# Mutating a minibinder against CcmA

The target was the cell shape determination protein CcmA from Burkholderiaceae, or possibly one domain of it: MAAAPAVQLAPSTPQFEPAAREPVSHGYRIEGKELVIDHQAEDIRHVLQGQCAIQGAIEILAGGLYFAGSLPKGTINIPNGTLILAEGAEISAEISVKRLFNLGAIQASTVTAADLLVNWGRIDAKEVATVSLRNGGTLVAEHIRYGDMDSSGVLQGNLARTS

The starting design was a 73-residue minibinder: GRRVYGMKITNEEGETSAIYFDPEENEFYILSPKDFKEFKRLMIERYPEEYDEDQLDELDYDIFLEVYEEVKQ

Modelled complex:
């Protein structure tokens, strides 16, 4: 006799309960369902608020970027810093950054956040790569490469844990 | 000293413009590709001990403004 289907046969998208509280010393924390980001701790030196529209290849070598506008075509390269995409930001760009905090919408072939990807918005990509993946939004990709992962949101794609 | 921070934007034709941001006043300054080229030339000419072409990502505010305003004349 089968036990009740308590596993509830979750879809292919896993949901995680964090075993421990997220580290508070690393520039962000989660308060209930909200992502709170410490811009000073993330060394944000560039702030593009409002309805900025940029087209092209953005390069920042010193400090991080807070972006609340749109980038309908291009690339973002912040190899030593943090990108924060605000709620309402719309990015159609290839992204290569050290740390990524997404509250907006990304559509790309490749999204690389070398150290940390925190997604509370939407990412649609072919490839996503990071060391630490924290997902509370929607992340859909053909391939997702990660070192460690914690997801309370929708995570869909071929997951490949890297060593 | 007070600093401004640079961001480069390269278009499809390979032309590079810059945006410099002053976080203390929450203001930014835009240099078109033509203006950014002249800005770089003047910065290196006048301040060769402080800056070179690869060291224009973080600038002293007073130096930046002097050269920026001259380029924009």
């Amino acid at each position: 006799m089968a036990a009740a289907p308590a596993v509830q046969l979750a879809p292919s998208t896993p949901q995680f309960e964090p075993a421990a509280r997220e580290p508070v010393s690393h520039g962000y924390r989660i308060e209930g369902k909200e992502l709170v980001i410490d811009h000073q701790a993330e060394d944000i030196r560039h702030v593009l608020q409002g309805q900025c529209a940029i087209q092209g290849a953005i390069e920042i070598l010193a400090g991080g970027l807070y972006f609340a506008g749109s980038l309908p075509k291009g690339t973002i390269n912040i190899p030593n810093g943090t990108l924060i995409l605000a709620e309402g930001a719309e990015i159609s760009a290839e992204i290569s950054v050290k740390r990524l905090f997404n509250l907006g919408a990304i559509q790309a072939s490749t999204v690389t956040a070398a150290d940390l990807l925190v997604n509370w918005g939407r990412i649609d990509a072919k490839e996503v790569a990071t060391v630490s993946l924290r997902n509370g939004g929607t992340l859909v990709a053909e391939h997702i490469r990660y070192g460690d992962m914690d997801s309370s949101g929708v995570l869909q794609g071929n997951l490949a844990r890297t060593s | 000293g007070r600093r401004v921070y640079g961001m480069k934007i390269t278009n499809e034709e390979g032309e590079t413009s810059a945006i410099y941001f002053d976080p203390e006043e929450n203001e930014f300054y835009i240099l078109s590709p033509k203006d950014f080229k002249e800005f770089k030339r003047l910065m290196i000419e006048r301040y060769p001990e402080e800056y070179d072409e690869d060291q224009l990502d973080e600038l002293d505010y007073d130096i930046f403004l002097e050269v920026y305003e001259e380029v924009k004349q």

All structures and binding effects here were computed rather than measured, and they may be mistaken.

The site consisted mostly of target strands and their adjoining loops. The binder's first strand paired with one of them, its K8 and T10 making backbone hydrogen bonds to target E59 and A57. Binder M7 nestled among target H46, L48, I58 and I60, while binder I9 met target I54. Around this center, binder Y5, F21 and E58 gathered at target R45, binder E12 reached target K73, and binder D57 rested against target L61.

## The paired strand and its flanks

The first variant combined G6Y and T10W, and its predicted effect on binding was strongly unfavorable. Binder G6 had only grazed target H46, and T10 had held target A57 through its backbone. Large aromatic side chains may have crowded the paired strands, but the variant could not be placed reliably on the target. The starting design remained the running best.

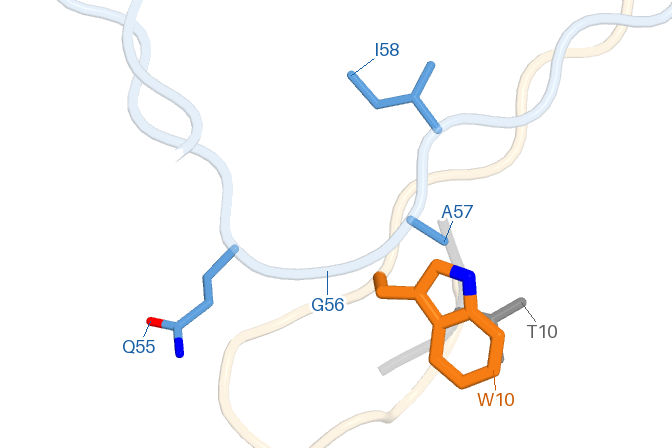
T10W beside target Q55, G56, A57 and I58, with the old side chain in gray, the new one in orange and target residues in blue. These views use one predicted model apiece and draw its polar contacts as dashes; the description keeps to bonds found in a majority of the models.

Following Y5E and D57F, the complex was predicted to be less stable. Binder Y5 had laid its ring against target R45, and D57, in a loop, had touched target L61. Glutamate near arginine and phenylalanine near leucine both looked chemically reasonable, yet no dependable arrangement emerged to show either pairing.

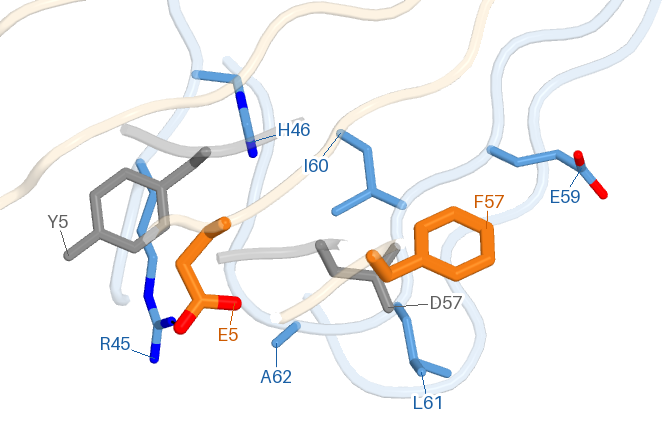
Y5E and D57F with target R45, L61 and their neighbors.

Grafting E12D and E58H onto the running best loosened its modelled grip. Binder E12 and E58 had formed salt bridges with target K73 and R45, respectively. Aspartate shortened one side chain and histidine removed the other's negative charge, so poorer charge pairing was plausible, although the new contacts were uncertain.

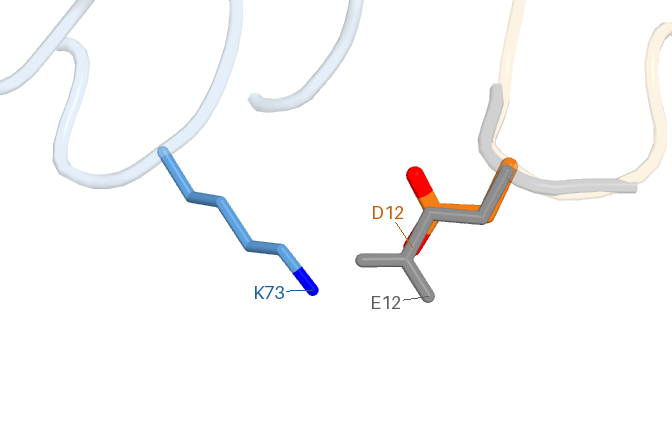
E12D beside target K73.

For G6S with I9D, the computed effect on binding was very unfavorable, with no convincing placement. Serine added a small side chain near target H46, while aspartate replaced the isoleucine that had met target I54. Burying a charge against a hydrocarbon is costly, which made I9D the likelier cause, though it was not tested alone.

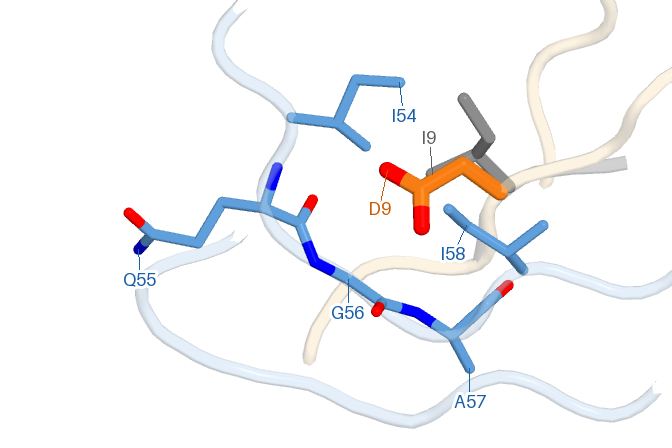
I9D overlaid on the earlier pose, with target I54 through I58.

With Y5F, K8I and N26K, the modelled complex became much less stable and had no well-defined geometry. Y5F removed a hydroxyl near target R45, K8I removed a positive charge near target E59, and N26K altered a third-strand position without a lasting target contact. Lost polar groups may have mattered, but the effects could not be separated.

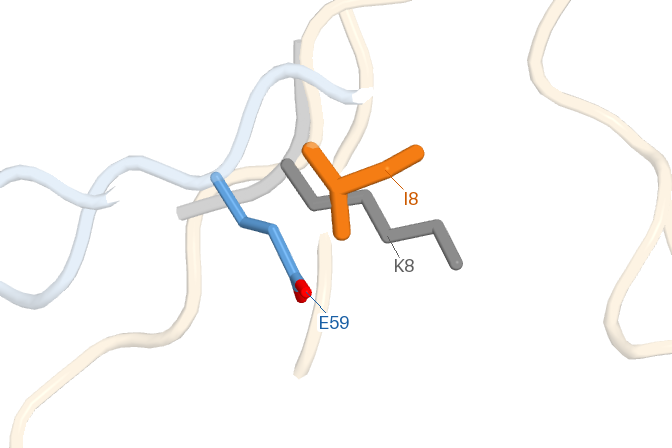
K8I beside target E59.

## Around target R45 and E59

Adding F21R, D35E and L59I improved the binder's predicted grip. On the second strand, F21 had leaned on target R45 and H46. The new R21 lay against target R45 and V47 and hydrogen-bonded to the R45 backbone, something a phenyl ring cannot do. Binder Y5 also gained a hydrogen bond to R45, while binder E58 lost its salt bridge there.

Binder positions 35 and 59 made no persistent contact before or after, so R21 offered the most visible explanation, though an unproven one. All three mutations were carried into the new running best.

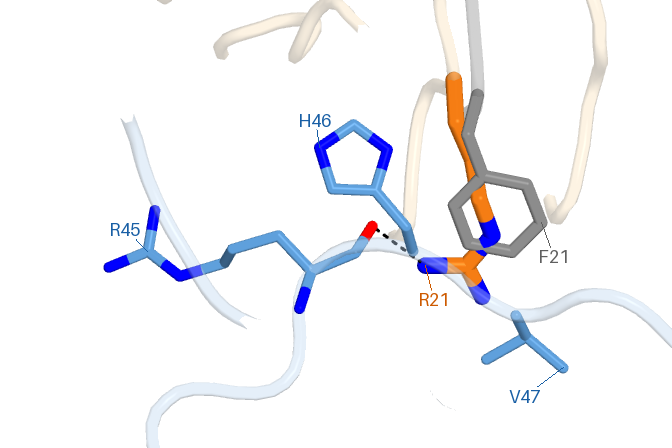
F21R with target R45, H46 and V47.

The pair G6D and E12G had a sharply unfavorable effect on predicted binding, leaving the binder's position unresolved. G6 had sat just within reach of target H46 and I60, where a carboxylate may have been hard to accommodate. Glycine at binder position 12 also removed the side chain that had paired with target K73.

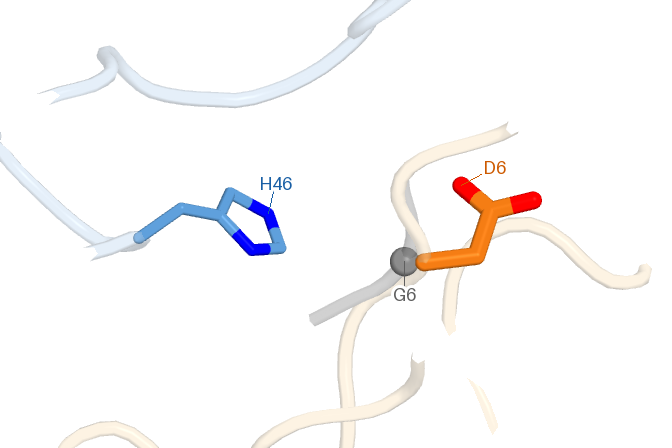
G6D beside target H46.

After K8R, E38R and L56F, the computed complex was less stable. Binder R8 kept the backbone bond and salt bridge that K8 made with target E59 in the running best, and the other mutated positions had no regular target partner. At target R45, binder E58 regained its salt bridge and Y5 lost its hydrogen bond. That exchange may have been a poor one, but the contacts did not reveal its cause.

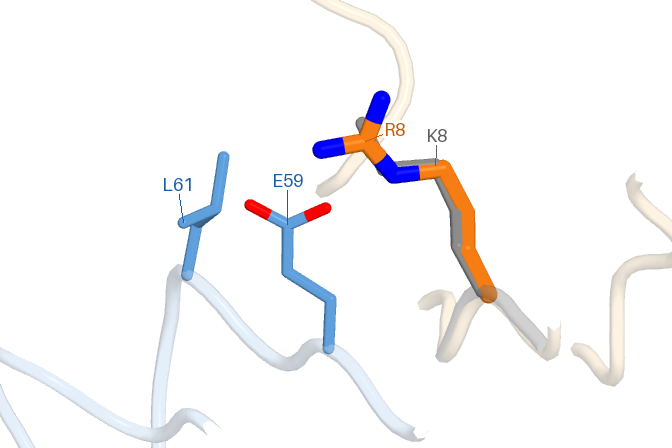
K8R with target E59 and L61.

## The hydrophobic patch and target V47

Introducing M7L and R21S weakened the binder's expected hold. L7 still touched target H46 and I60 but no longer reached L48 or I58, suggesting that branched leucine fitted less well than long, flexible methionine. S21 traded arginine's contacts with target R45 and V47 for a hydrogen bond to H46. The binder also shifted, and its Y5 lost the hydrogen bond to R45.

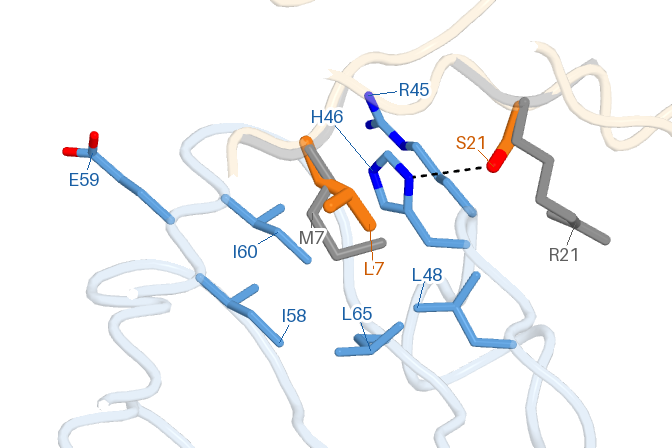
M7L and R21S with target R45, H46, L48, I58 and I60, the old binder overlaid on the new pose.

The modelled effect of Y5K and M7Q on binding was strongly unfavorable, and no trustworthy complex resulted. Lysine replaced the tyrosine bonded to target R45 with a charge that could repel it. Glutamine, though similar to methionine in length, brought a polar amide to the position that had faced target L48, I58 and I60. Either mismatch could have contributed.

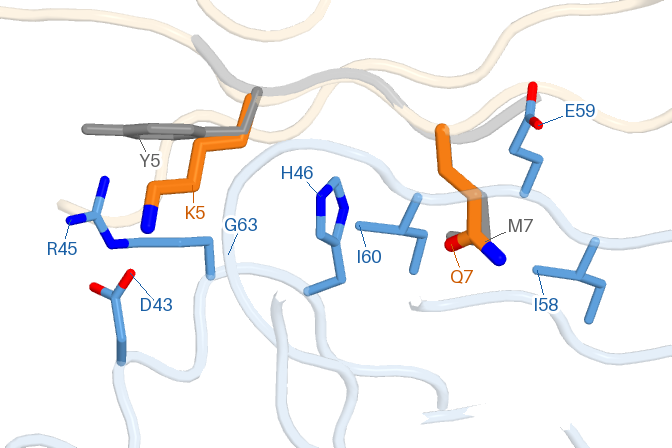
Y5K and M7Q overlaid on the earlier pose, with target R45, H46, I58 and I60.

Following M7Y and R21Y, predicted stability fell steeply, and the binder found no clear seat. A rigid ring at position 7 may have been too bulky for the space between target H46 and I60. Tyrosine at position 21 may also have been unable to reproduce arginine's bond to the target R45 backbone.

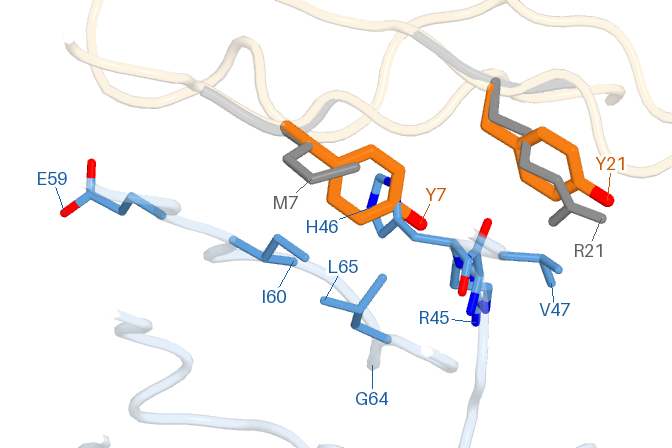
M7Y and R21Y superimposed on the earlier pose, with target R45, H46, V47 and I60.

Grafting M7Y, F28N and D57E onto the running best greatly loosened its computed grip. Binder F28, on the third strand, had only brushed target V47, and D57 had touched target L61. The new contacts could not be established, but a repeated setback with M7Y, now with R21 intact, added to the suspicion that tyrosine suited the hydrophobic patch poorly.

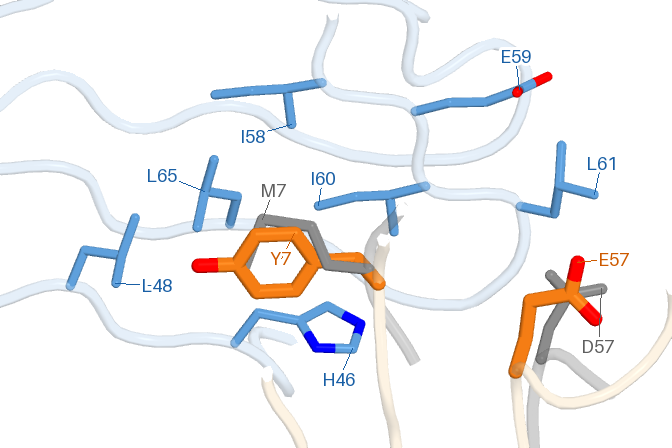
M7Y and D57E with target H46, L48, I58, I60 and L61.

For F28W with D57E, the predicted effect on binding was unfavorable. W28 hydrogen-bonded to the target V47 backbone and lay against V47 and Q49, while E57 stayed on target L61. However, the binder moved: its M7 left target I58, and its Y5 lost the bond to target R45 as the binder's E58 salt bridge returned. The local gains apparently came at a greater cost elsewhere.

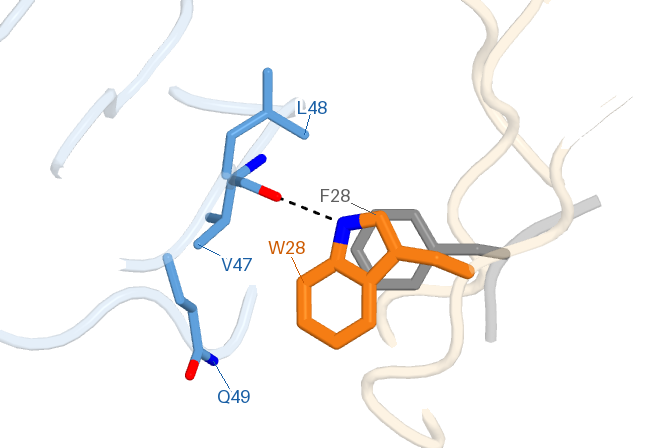
F28W with target V47, L48 and Q49.

With M7H and R21L, the complex was expected to be far less stable, and its arrangement was uncertain. Histidine offered the hydrophobic patch a polar ring, and the leucine side chain could not hydrogen-bond to the target R45 backbone. Both chemistries seemed ill matched to their surroundings.

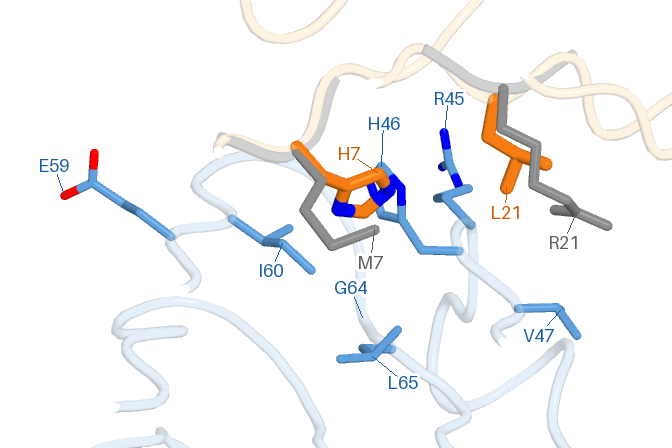
M7H and R21L overlaid on the earlier pose, with target R45, H46, V47 and I60.

Adding K8R and F28N greatly tightened the modelled grip, and both entered the running best. Where F28 had hardly reached target V47, the compact amide of N28 hydrogen-bonded to its backbone. Binder R21 gained contact with target H46, and R8 kept the backbone bond to target E59, though not the salt bridge.

Each mutation had appeared earlier in a rejected variant, showing that a poor combination need not condemn its members. The new bond to V47 plausibly helped, but neither mutation was isolated.

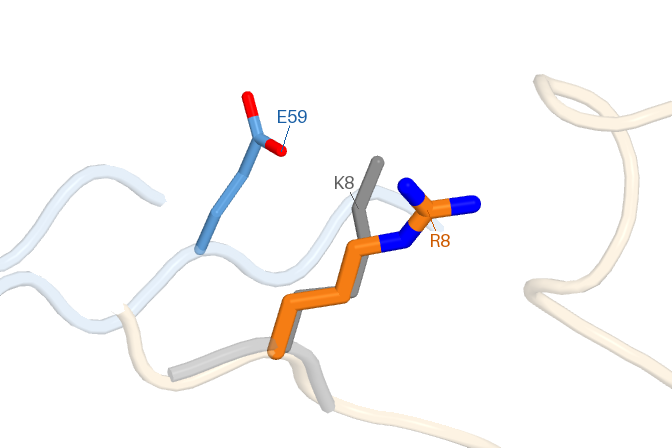
K8R beside target E59.

## The strand's side chains and the loops

The computed effect of T10R and T16E on binding was unfavorable. R10 preserved the backbone bond to target A57 and added packing against it, while binder position 16, on the second strand, still had no consistent contact. The hydrogen bond from binder Y5 to target R45 disappeared, a possible cost that the local contacts did not explain.

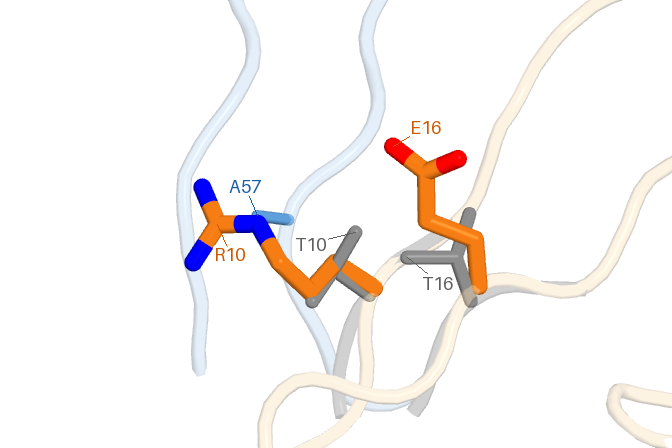
T10R and T16E with target A57.

Following R8L and E12D, the modelled complex was less stable. L8 retained the backbone bond to target E59, D12 retained the salt bridge to target K73, and binder M7 even gained contact with target L65. The decline may have reflected the loss of positive charge near E59, or of the bond from binder Y5 to target R45, which vanished again.

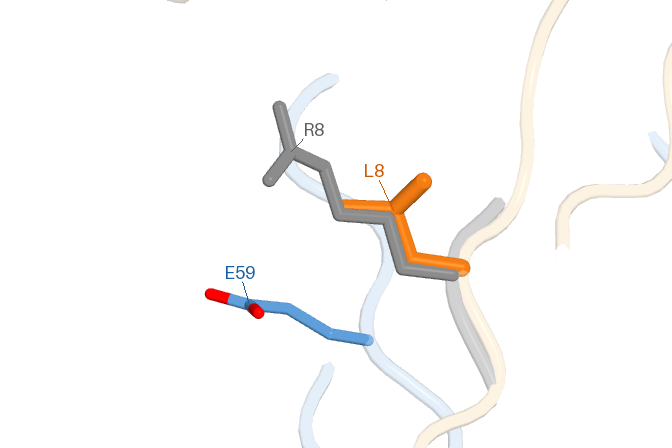
R8L beside target E59.

Placing M7Q and D57G on the running best severely weakened its predicted hold, leaving no reliable placement. M7 had been touching target H46, L48 and I60, and glutamine was again probably too polar for them. Glycine removed the side chain beside target L61 and may also have made the binder's loop more mobile.

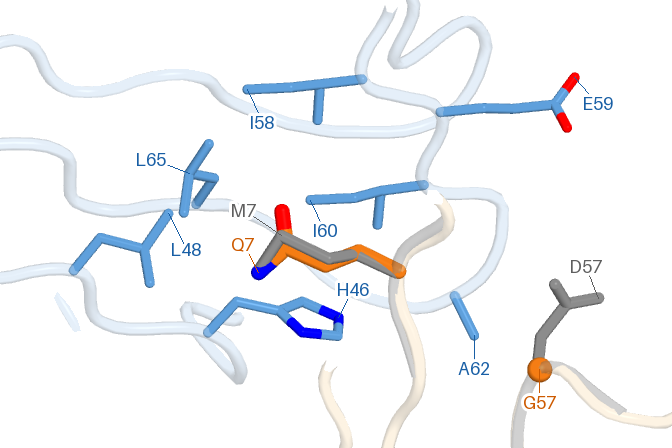
M7Q and D57G superimposed on the earlier pose, with target H46, L48, I60 and A62.

For the binder loop mutations Q55N and D57A, the predicted effect on binding was favorable, and both were kept. Position 55 made no sustained contact in either form. The new alanine continued to touch target L61, and binder Y5 gained contact with target A62. A methyl group probably suited the leucine better than a carboxylate had, although Q55N could have contributed through the loop's shape.

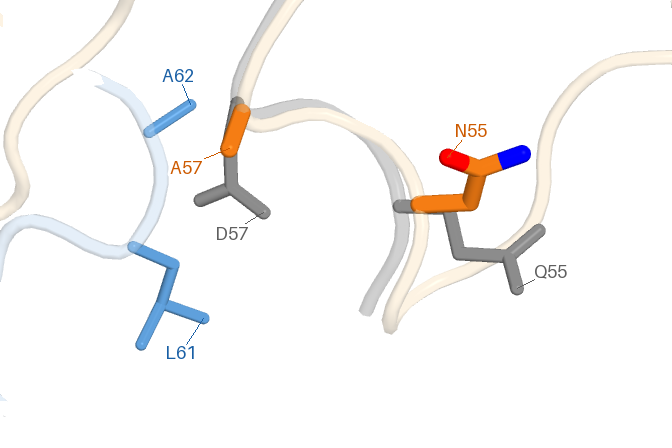
Binder D57A and Q55N with target L61 and A62.

## The interface as a whole

The best design carried K8R, F21R, F28N, D35E, Q55N, D57A and L59I. It was predicted to bind far better than the starting design, with a confidently modelled interface.

Its sequence was: GRRVYGMRITNEEGETSAIYRDPEENENYILSPKEFKEFKRLMIERYPEEYDEDNLAEIDYDIFLEVYEEVKQ

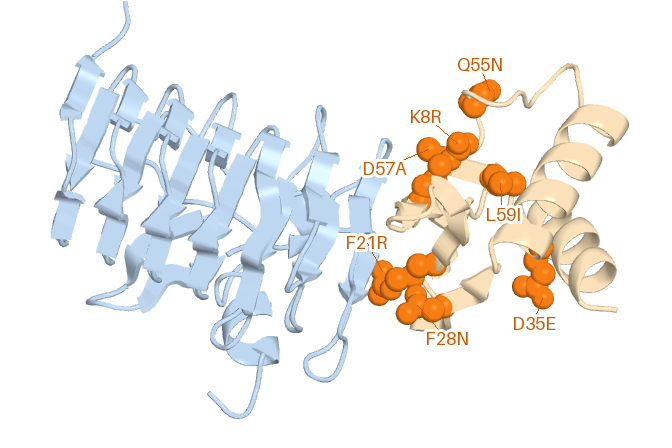
The whole final complex, with the target in pale blue, the binder in pale orange and side chains that differ from the start as orange spheres.

The predictions favored a binder strand paired through positions 8 and 10 with the backbone of target E59 and A57. Beside those bonds, they favored flexible, nonpolar M7 against target H46, L48 and I60, and hydrophobic I9 against target I54.

At the flanks, the preferred binder had Y5 to pack against and hydrogen-bond with target R45, R21 to reach that residue's backbone, acidic E12 for target K73, and a small nonpolar residue at 57 for target L61. Arginine at 8 and asparagine at 28 together brought the largest predicted gain, although the N28 bond to target V47 was not among the final design's main contacts.

The predictions disfavored variants that enlarged binder G6, put polar, branched or aromatic residues at 7, charged position 9, or lost the Y5 hydrogen bond once it had formed. Because mutations always came in groups, these remained inferences, but they pointed toward preserving the central strand and avoiding new contacts that came at its expense.